The target is a bacterial ParB-like nuclease family protein, and the starting binder is a 232-residue antibody Fv.

Target sequence: MRKQYHLRSSLRGLLAWDVHRLIALTETQALPHVSIPLSSIRELDECFWFQDENSPPTCRAIAEHAKLIAETDLAYPLILSSDGRVMDGMHRVAKALMLGREHITAVQFTADPEPDYIGVPEDKLPY

Starting design: VH: EVQLVQSGAEVKKPGSSVKVSCKASGYNATSHPMSWVRQAPGQGLEWMGEIDAVLDEIYYAQKFQGRVTITADESTSTAYMELSSLRSEDTAVYYCARVDTGKGGTLEYWGQGTLVTVSS VL: NFMLTQPHSVSESPGKTVTISCTRSSGSIGSNPVQWYQQRPGSAPTTVIYRNRNRPSGVPDRFSGSIDSSSNSASLTISGLKTEDEADYYCQSVDNSAISVVFGGGTKLTVL

The predicted pose of the binder on its target:
């Protein structure tokens, strides 16, 4: 995967969650798999991958995302925050949409885990 | 559907305190940061502070440090802002607003506002 | 600690284009996302632009946002101006070092 972090803004700077840790938490908490409608996924109608001028939707960027969509496996559930935002699996959402699905499998935190990093710029996050 | 419903208008005397409530429905008030913003008559928006229950942090604008207290109650899904030692220049409409951390910290949902009038 | 400076008022005719500036006093305008809010009299503000240039659902595409590093400013542009666009407009950003939300002073848009 190209990106390993779920990112959010805060007054203290960028918040980052390691996606591998999020996956492990959903498994250890045994969060139930639920079927949710694609129409509930707000990120489908937002500029999720191309949010600023440092992330322009060039033909190369589009092709790179298309490759990730083709490679993703719908057997793995999305990870949703407690407020229903996508923490992991946006390429799976895109694949489900392209296949004409109306629903997708997800797990959802009842309480969001604490971020792994606070105030670390995206280009300084460890990979 | 997300809604923020604030307590009603208040008339206060100088030197007293006011506590404005903001009840969140459609989500729990502690699951997102909540900002407090005021607007004096004919004036612009002025940020007062923010409670971020995810980070377990409360932040205050320097201007209000020592006079403002922001809290939230998970069991009632309600946030509160209390301003003490009121002066006539504290006459304003007070807003709560939910912060969208996925949209760069946008104040996406606002309460209807609470008019606080401070007069002798 | 930085300030965001907006013109006090702007006016323009229906059908025309208006641009409202938002100039950051210190540090780079690009360091934090800029949001824009519309406020009609007696109402709470509503978001018209977030993260410099994105429109929320339901905001017409005649509203656009941009930033310009050379003038250290953000701009809200409204094309095809309608009388319903008459409102106050605020820019907003975040100062991470002061741990605070910063609003511009607001701009009254008059459509004549």
């Amino acid at each position: 995967m190209r990106k390993q972090y779920h990112l959010r803004s805060s007054l203290r700077g960028l918040l980052a969650w390691d996606v591998h840790r999020l996956i492990a938490l959903t498994e250890t908490q045994a969060l139930p798999h639920v079927s949710i409608p694609l129409s509930s996924i707000r990120e489908l109608d937002e500029c999720f991958w191309f949010q600023d001028e440092n992330s322009p939707p060039t033909c190369r960027a589009i092709a790179e995302h298309a490759k990730l969509i083709a490679e993703t496996d719908l057997a793995y559930p999305l990870i949703l925050s407690s407020d229903g935002r996508v923490m992991d699996g946006m390429h799976r959402v895109a694949k489900a949409l392209m296949l004409g699905r109306e629903h997708i499998t997800a797990v959802q935190f009842t309480a969001d885990p604490e971020p792994d990093y606070i105030g670390v710029p995206e280009d300084k996050l460890p990979y | 559907e997300v809604q923020l419903v604030q307590s009603g208008a208040e008339v206060k005397k100088p030197g007293s305190s006011v506590k404005v409530s903001c009840k969140a429905s459609g989500y729990n008030a502690t699951s997102h940061p909540m900002s407090w913003v005021r607007q004096a008559p004919g004036q612009g928006l002025e940020w007062m502070g923010e409670i971020d229950a995810v980070l377990d942090e409360i932040y205050y604008a320097q201007k209000f440090q020592g006079r403002v207290t922001i809290t939230a109650d998970e069991s009632t899904s309600t946030a509160y802002m209390e301003l003490s030692s009121l002066r006539s220049e504290d006459t304003a409409v007070y807003y709560c607003a939910r912060v969208d951390t996925g949209k760069g910290g946008t104040l996406e949902y606002w309460g209807q506002g609470t008019l606080v009038t401070v007069s002798s | 600690n930085f300030m965001l400076t907006q013109p006090h008022s702007v006016s323009e005719s229906p059908g025309k284009t208006v641009t409202i500036s938002c100039t950051r006093s210190s540090g780079s305008i690009g360091s934090n996302p800029v949001q824009w809010y519309q406020q009609r009299p007696g109402s709470a503000p509503t978001t018209v632009i977030y993260r410099n240039r994105n429109r929320p659902s339901g905001v017409p595409d005649r509203f656009s946002g941009s930033i310009d590093s050379s003038s250290n400013s953000a701009s809200l542009t409204i094309s095809g101006l309608k009388t319903e666009d008459e409102a106050d407009y605020y820019c907003q950003s975040v100062d991470n070092s002061a741990i605070s939300v910063v609003f511009g002073g607001g701009t009254k848009l008059t459509v004549l």

Every structure here is computed, and every binding outcome is predicted from those structures rather than measured. Binder residues carry H: (heavy chain) or L: (light chain), while target residues have no prefix. Numbering runs sequentially along each chain, without an antibody scheme.

The starting Fv surrounds the target's loop residue L11 with H:W47, H:E50, H:Y59, L:V94 and L:I99. Nearby, H:T101, H:G105 and L:N96 hydrogen-bond along the stretch from R8 to L11. H:E57 forms a salt bridge with R12, while H:D100 and H:E108 pair with the helical R42. H:H32 meets D83, and the light chain's CDR-L2 lies against C47, Q51 and D52. This design is the first baseline, and each variant is built on the baseline of the moment and compared with it.

## Variant 1: L:D95

The mutation is D to F at position 95 in CDR-L3. Honestly, this mutant looks like a large step backward in predicted binding. L:D95 only grazes target L11, yet with phenylalanine the Fv cannot be placed reliably. So faint a contact does not explain the loss; the aspartate may instead support the shape of its loop.

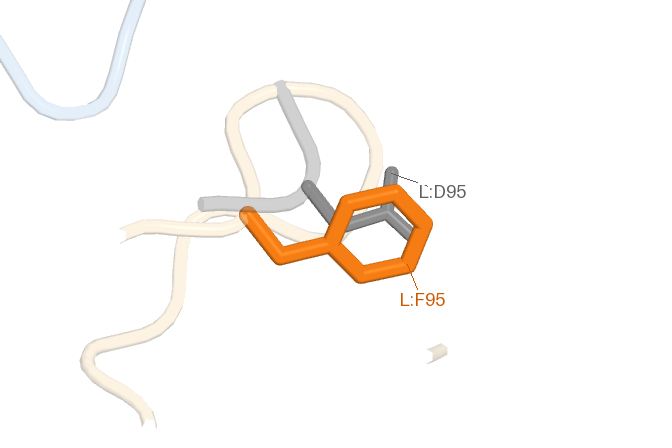
D to F at L:95, with the old side chain gray and the new one orange; target residues, blue in close-ups, are too distant to be drawn here. Only one of the repeated predictions is pictured each time, with dashes for its possible hydrogen bonds; the discussion ignores those that don't recur across predictions.

## Variant 2: H:D100

The variant with D to L at position 100 in CDR-H3 shows much poorer predicted binding. Leucine cannot replace the salt bridge to R42 and finds no stable partner. The H:K103 bridge to E46 also goes, as do hydrogen bonds from H:G105 to S9 and L:R51 to Q51. New packing of H:V54 against R8 apparently cannot compensate.

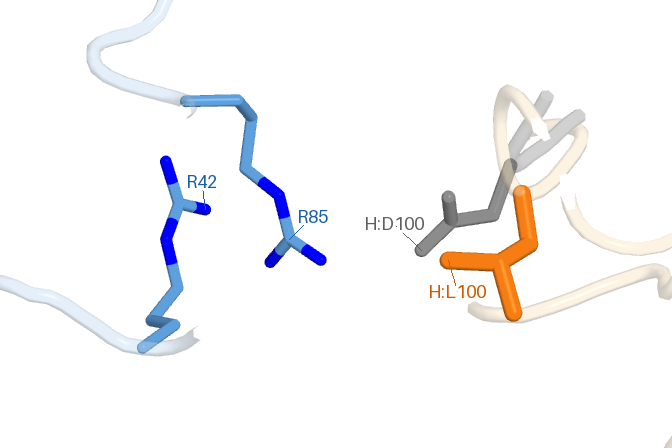
D to L at H:100, with target R42 and R85.

## Variant 3: H:T101

Basically, T to L at position 101 in CDR-H3 pushes predicted binding downward. Threonine hydrogen-bonds to R8 and, through its backbone, to S9, whereas leucine only rests against R8 and S10. L:I67 gains contact with E53, but the links from H:L55 to L15, H:K103 to E46 and H:G105 to S9 disappear. Losing this polar network plausibly accounts for the drop.

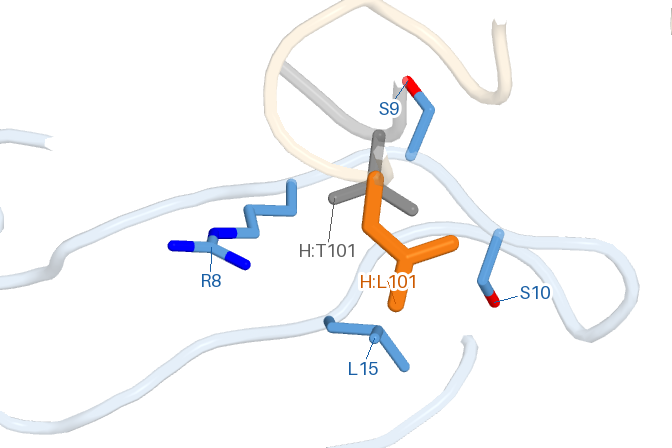
T to L at H:101, with target R8, S9, S10 and L15.

## Variant 4: H:L55

With L to I at position 55 in CDR-H2, the modelled complex is likely about as tight as the baseline's. Isoleucine keeps leucine's nonpolar contacts with target L15 and P115 and adds I118, while H:D56 comes near the similarly charged E114. These changes may cancel or simply matter little.

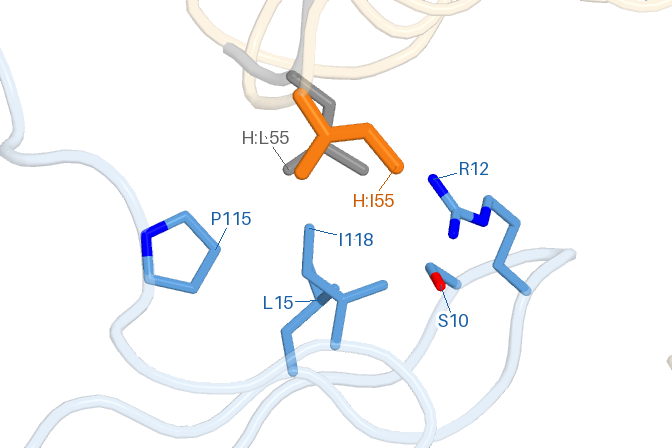
L to I at H:55, with target L15, P115 and I118 among its neighbours.

## Variant 5: L:R53

With R to N at position 53 in CDR-L2, the predicted interaction loses strength against the baseline. Arginine lies against D52 and hydrogen-bonds to its backbone. Asparagine, probably too short to reach, holds no consistent contact. H:L55 also loses P115, and H:G105 loses its bond to S9.

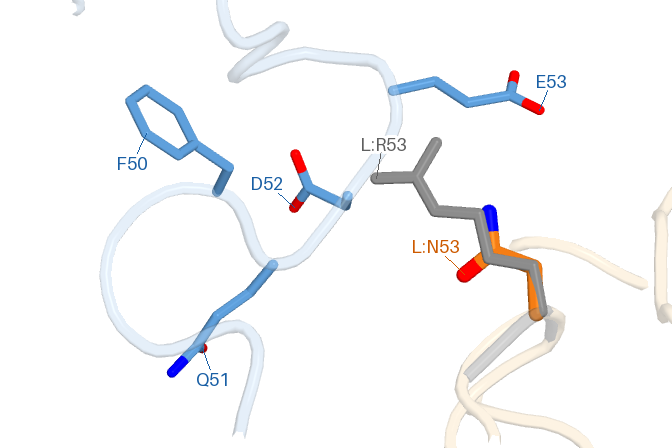
R to N at L:53, with target F50, Q51, D52 and E53.

## Variant 6: H:S31

Logged: S to A at position 31 in CDR-H1. Predicted affinity for the target: maintained. Both side chains only brush S82, so the hydroxyl seems to contribute little. Elsewhere, H:L55 picks up contact with R12.

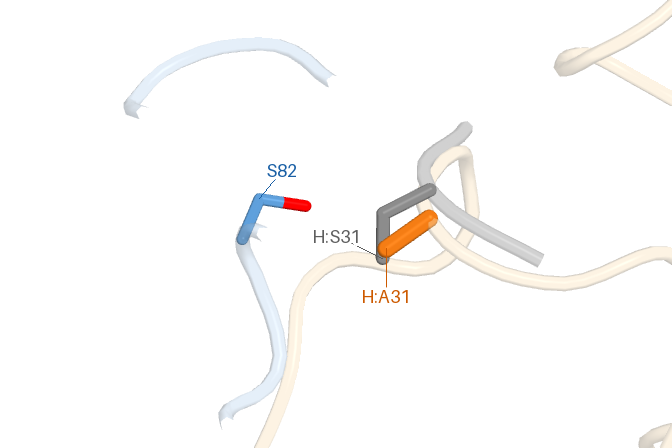
S to A at H:31, with target S82.

## Variant 7: L:Y50

The mutation is Y to H at position 50 in the light framework. Honestly, the mutant looks like a step backward in the prediction. Tyrosine skims E46 and C47, and histidine makes no lasting contact. The larger ring may help seat this edge of the interface, though such slight contacts leave the cause unclear.

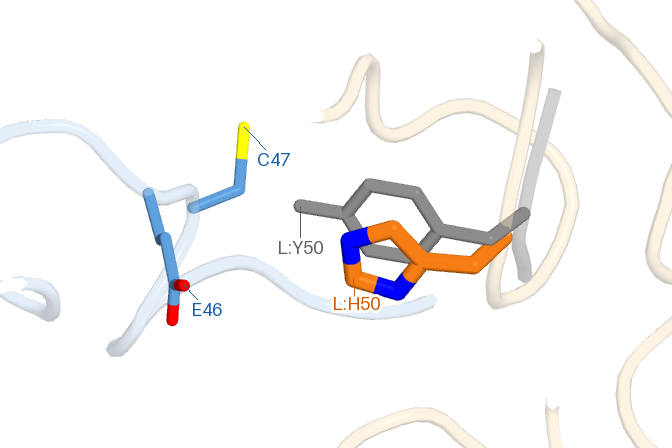
Y to H at L:50, with target E46 and C47.

## Variant 8: H:E50

The variant with E to D at position 50 in CDR-H2 shows far poorer computed binding. Glutamate sits against target L11, while the aspartate version yields no dependable binding orientation. The charge is unchanged and the side chain is one methylene shorter, which suggests that reach or shape matters here.

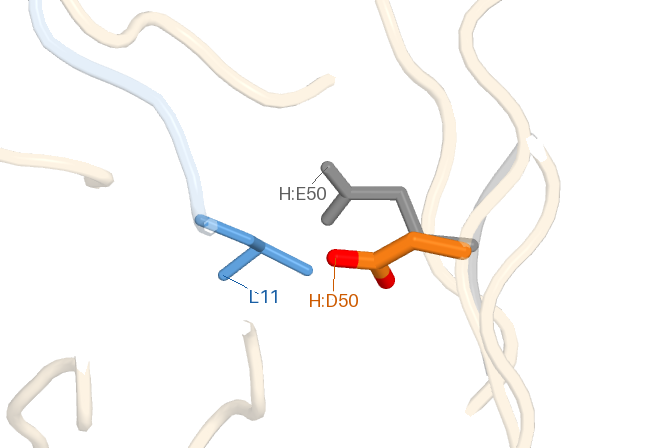
E to D at H:50, with the variant overlaid on the earlier design's pose beside target L11.

## Variant 9: H:L55

Basically, L to R at position 55 leaves predicted binding about where it is. Arginine keeps the contact with target L15, gives up P115 and brings its positive charge close to R12. Together with the isoleucine result, this points to a tolerant position.

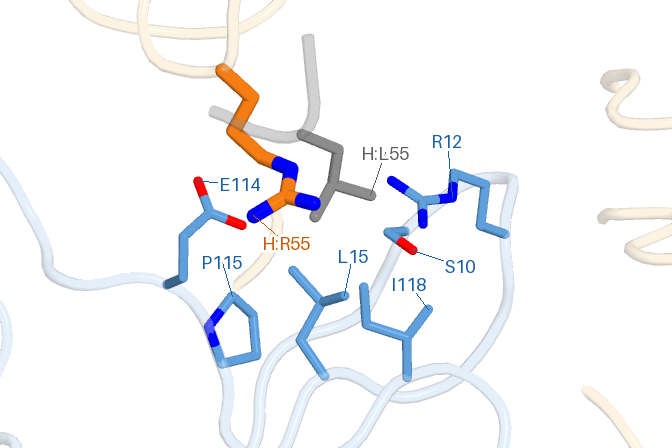
L to R at H:55, with target residues including R12, L15, E114 and P115.

## Variant 10: H:H32

With H to Y at position 32 in CDR-H1, the modelled complex is likely tighter than the baseline's. Like histidine, tyrosine presses against D83 and hydrogen-bonds to it. The differences lie nearby: H:N28 now bonds to S82 and engages D83 through packing and a backbone hydrogen bond, and H:R98 no longer sits close to the positive R42. The larger ring may settle this region more favorably. H:Y32 joins the baseline.

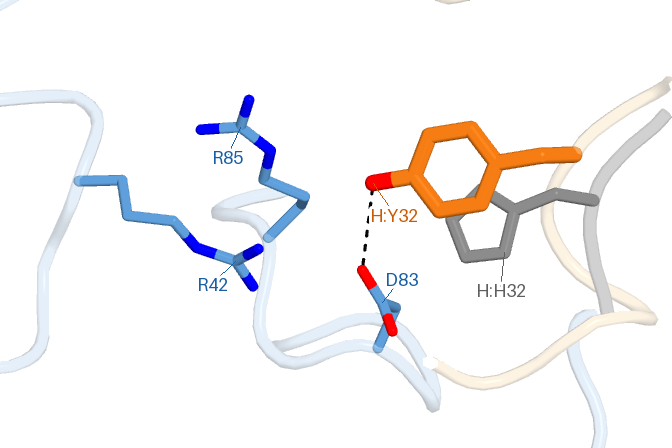
H to Y at H:32, with target R42, D83 and R85.

## Variant 11: L:V101

With V to A at position 101 in CDR-L3, the predicted interaction keeps roughly the strength of the baseline. Either residue only grazes target L11, so trimming the side chain probably removes little useful surface.

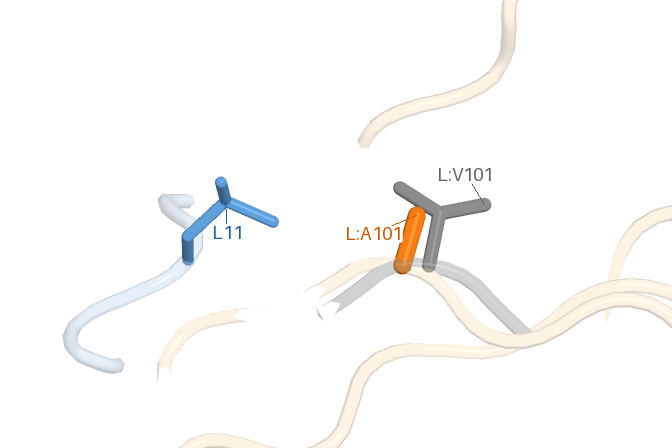
V to A at L:101, with target L11.

## Variant 12: L:V94

Logged: V to L at position 94 in CDR-L3. Expected affinity: maintained. Valine nestles against target L11, while the longer leucine makes only glancing contact with S10 and L11. The other residues around L11 may cover the difference.

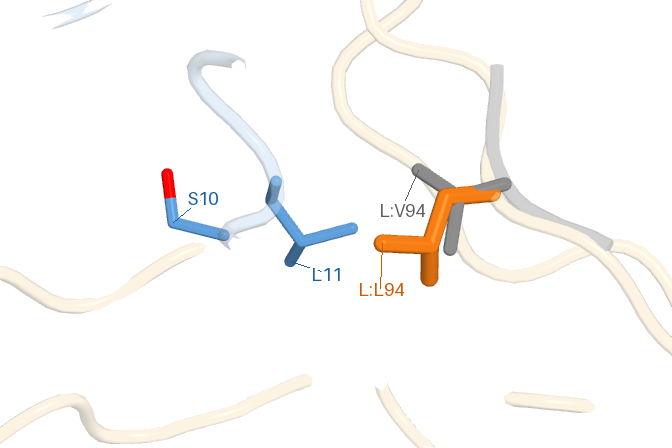
V to L at L:94, with target S10 and L11.

## Variant 13: H:E50

The mutation is E to T at position 50. Honestly, this mutant looks like a major setback for predicted binding. Threonine still contacts target L11, but the Fv adopts a different pose, so touching L11 is evidently not enough. Both shorter replacements fare badly, suggesting that glutamate's full length helps maintain the binding geometry.

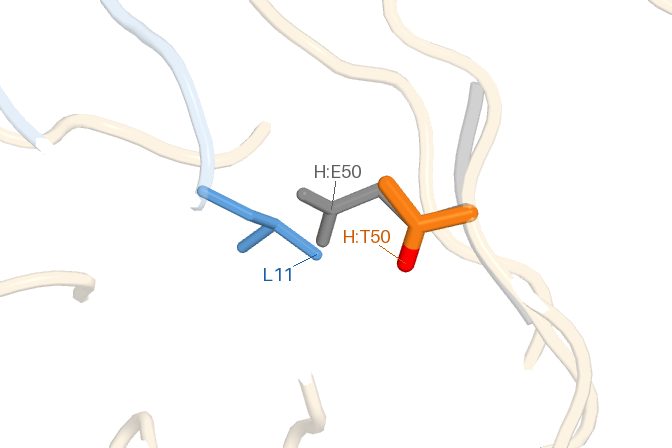
E to T at H:50, with the old binder overlaid on the new pose beside target L11.

## Variant 14: H:K103

The variant with K to G at position 103 in CDR-H3 shows better predicted binding. The lysine pairs with E46 in the starting design, but in the current baseline it sits near the positive R85. Glycine merely brushes that arginine. H:D100 regains a salt bridge to R42, H:S31 settles against S82 and H:Y32 bonds to the D83 backbone, while H:N28 lets go of S82 and D83. Relief of charge repulsion is a plausible cause, perhaps helped by glycine's flexibility. H:G103 joins H:Y32 in the baseline.

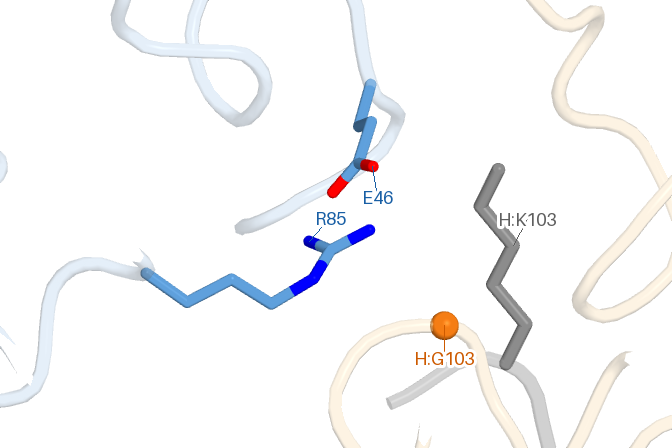
K to G at H:103, with target E46 and R85.

## Variant 15: H:T101

Basically, T to W at position 101 moves predicted binding neither way. Tryptophan trades the hydrogen bond to R8 for broad packing from R8 to L11. L:N96 gains contact with R12, while H:S31 loses its bond to S82 and L:P33 loses contact with S9. The wide ring may repay the lost bonding better than leucine does, although the two are tested on different baselines.

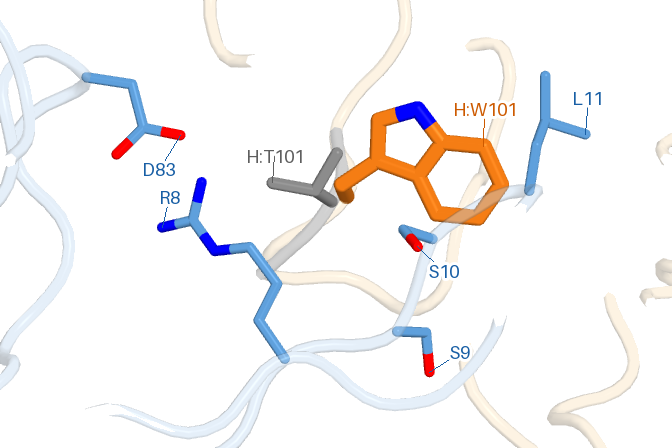
T to W at H:101, with target R8, S9, S10, L11 and D83.

## Variant 16: H:S31

With S to V at position 31, the modelled complex is likely no tighter or looser than the baseline's. Serine by now hydrogen-bonds to S82 and lies against S82 and D83. Valine keeps only the packing, so the hydroxyl again appears dispensable.

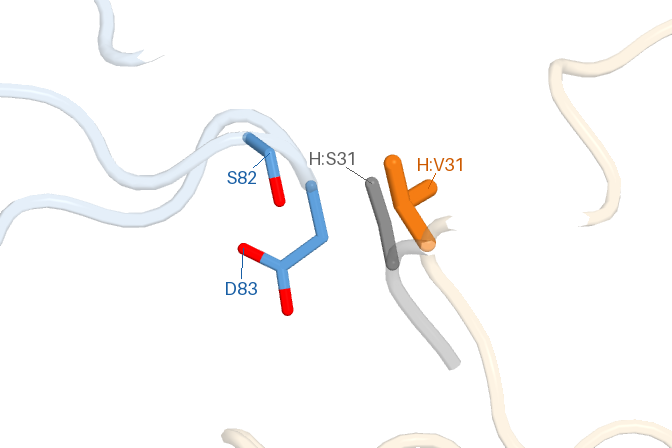
S to V at H:31, with target S82 and D83.

## Variant 17: L:S100

With S to A at position 100 in CDR-L3, the computed interaction holds about the baseline's strength. Both residues sit at the fringe of target L11, and serine has no hydrogen bond to the target to lose.

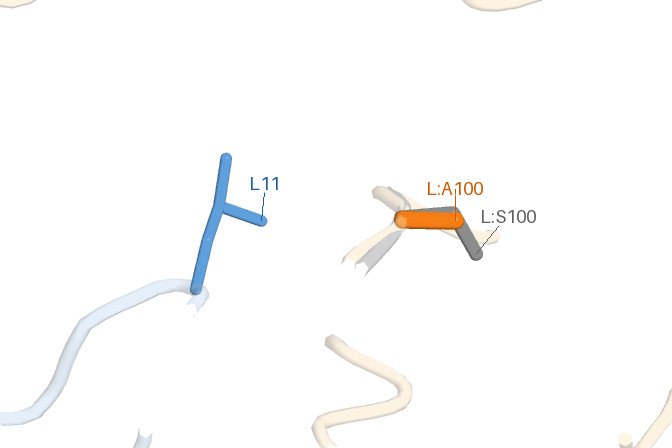
S to A at L:100, with target L11.

## Final design

The best design is variant 14, which carries two heavy-chain mutations: H to Y at position 32 and K to G at position 103. Its predicted binding is far better than the starting design's, and its interface is modelled with confidence.

Final sequence: VH: EVQLVQSGAEVKKPGSSVKVSCKASGYNATSYPMSWVRQAPGQGLEWMGEIDAVLDEIYYAQKFQGRVTITADESTSTAYMELSSLRSEDTAVYYCARVDTGGGGTLEYWGQGTLVTVSS VL: NFMLTQPHSVSESPGKTVTISCTRSSGSIGSNPVQWYQQRPGSAPTTVIYRNRNRPSGVPDRFSGSIDSSSNSASLTISGLKTEDEADYYCQSVDNSAISVVFGGGTKLTVL

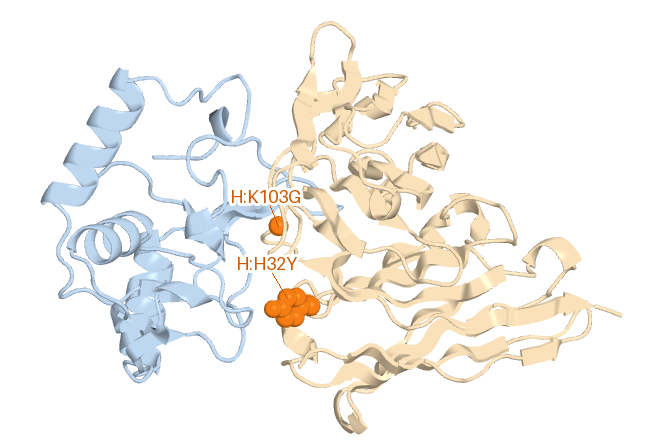
The whole final complex, with the target pale blue, the binder pale orange and the side chains that differ from the start as orange spheres.

## What the target wants

The predictions favor a binder that encloses target L11 with H:W47, H:E50, H:Y59, L:V94 and L:I99, while L:N96 bonds to the adjoining backbone and H:E57 pairs with R12. They favor keeping glutamate at H:50 over shortening it, and aspartate over phenylalanine at L:95. Most other members of this cluster are untested, so their roles rest on modelled contacts alone.

Facing R42 and R85, the predictions favor acidic side chains. H:D100 bridges to both in the final model, and H:E108 also pairs with R42. Avoid a hydrophobic replacement at H:100 or a lysine near R85 at H:103, where glycine does better. Beside D83, tyrosine is preferred to histidine at H:32. Along the target loop from E46 to D52, L:Y50 and L:R53 both outperform the smaller residues tried.

At H:101, threonine's hydrogen bonding or tryptophan's broad packing appears to serve, while leucine falls short. The substitutions tried at H:31, H:55, L:94, L:100 and L:101 leave predicted binding about level, so these positions offer room for variation but no gain so far.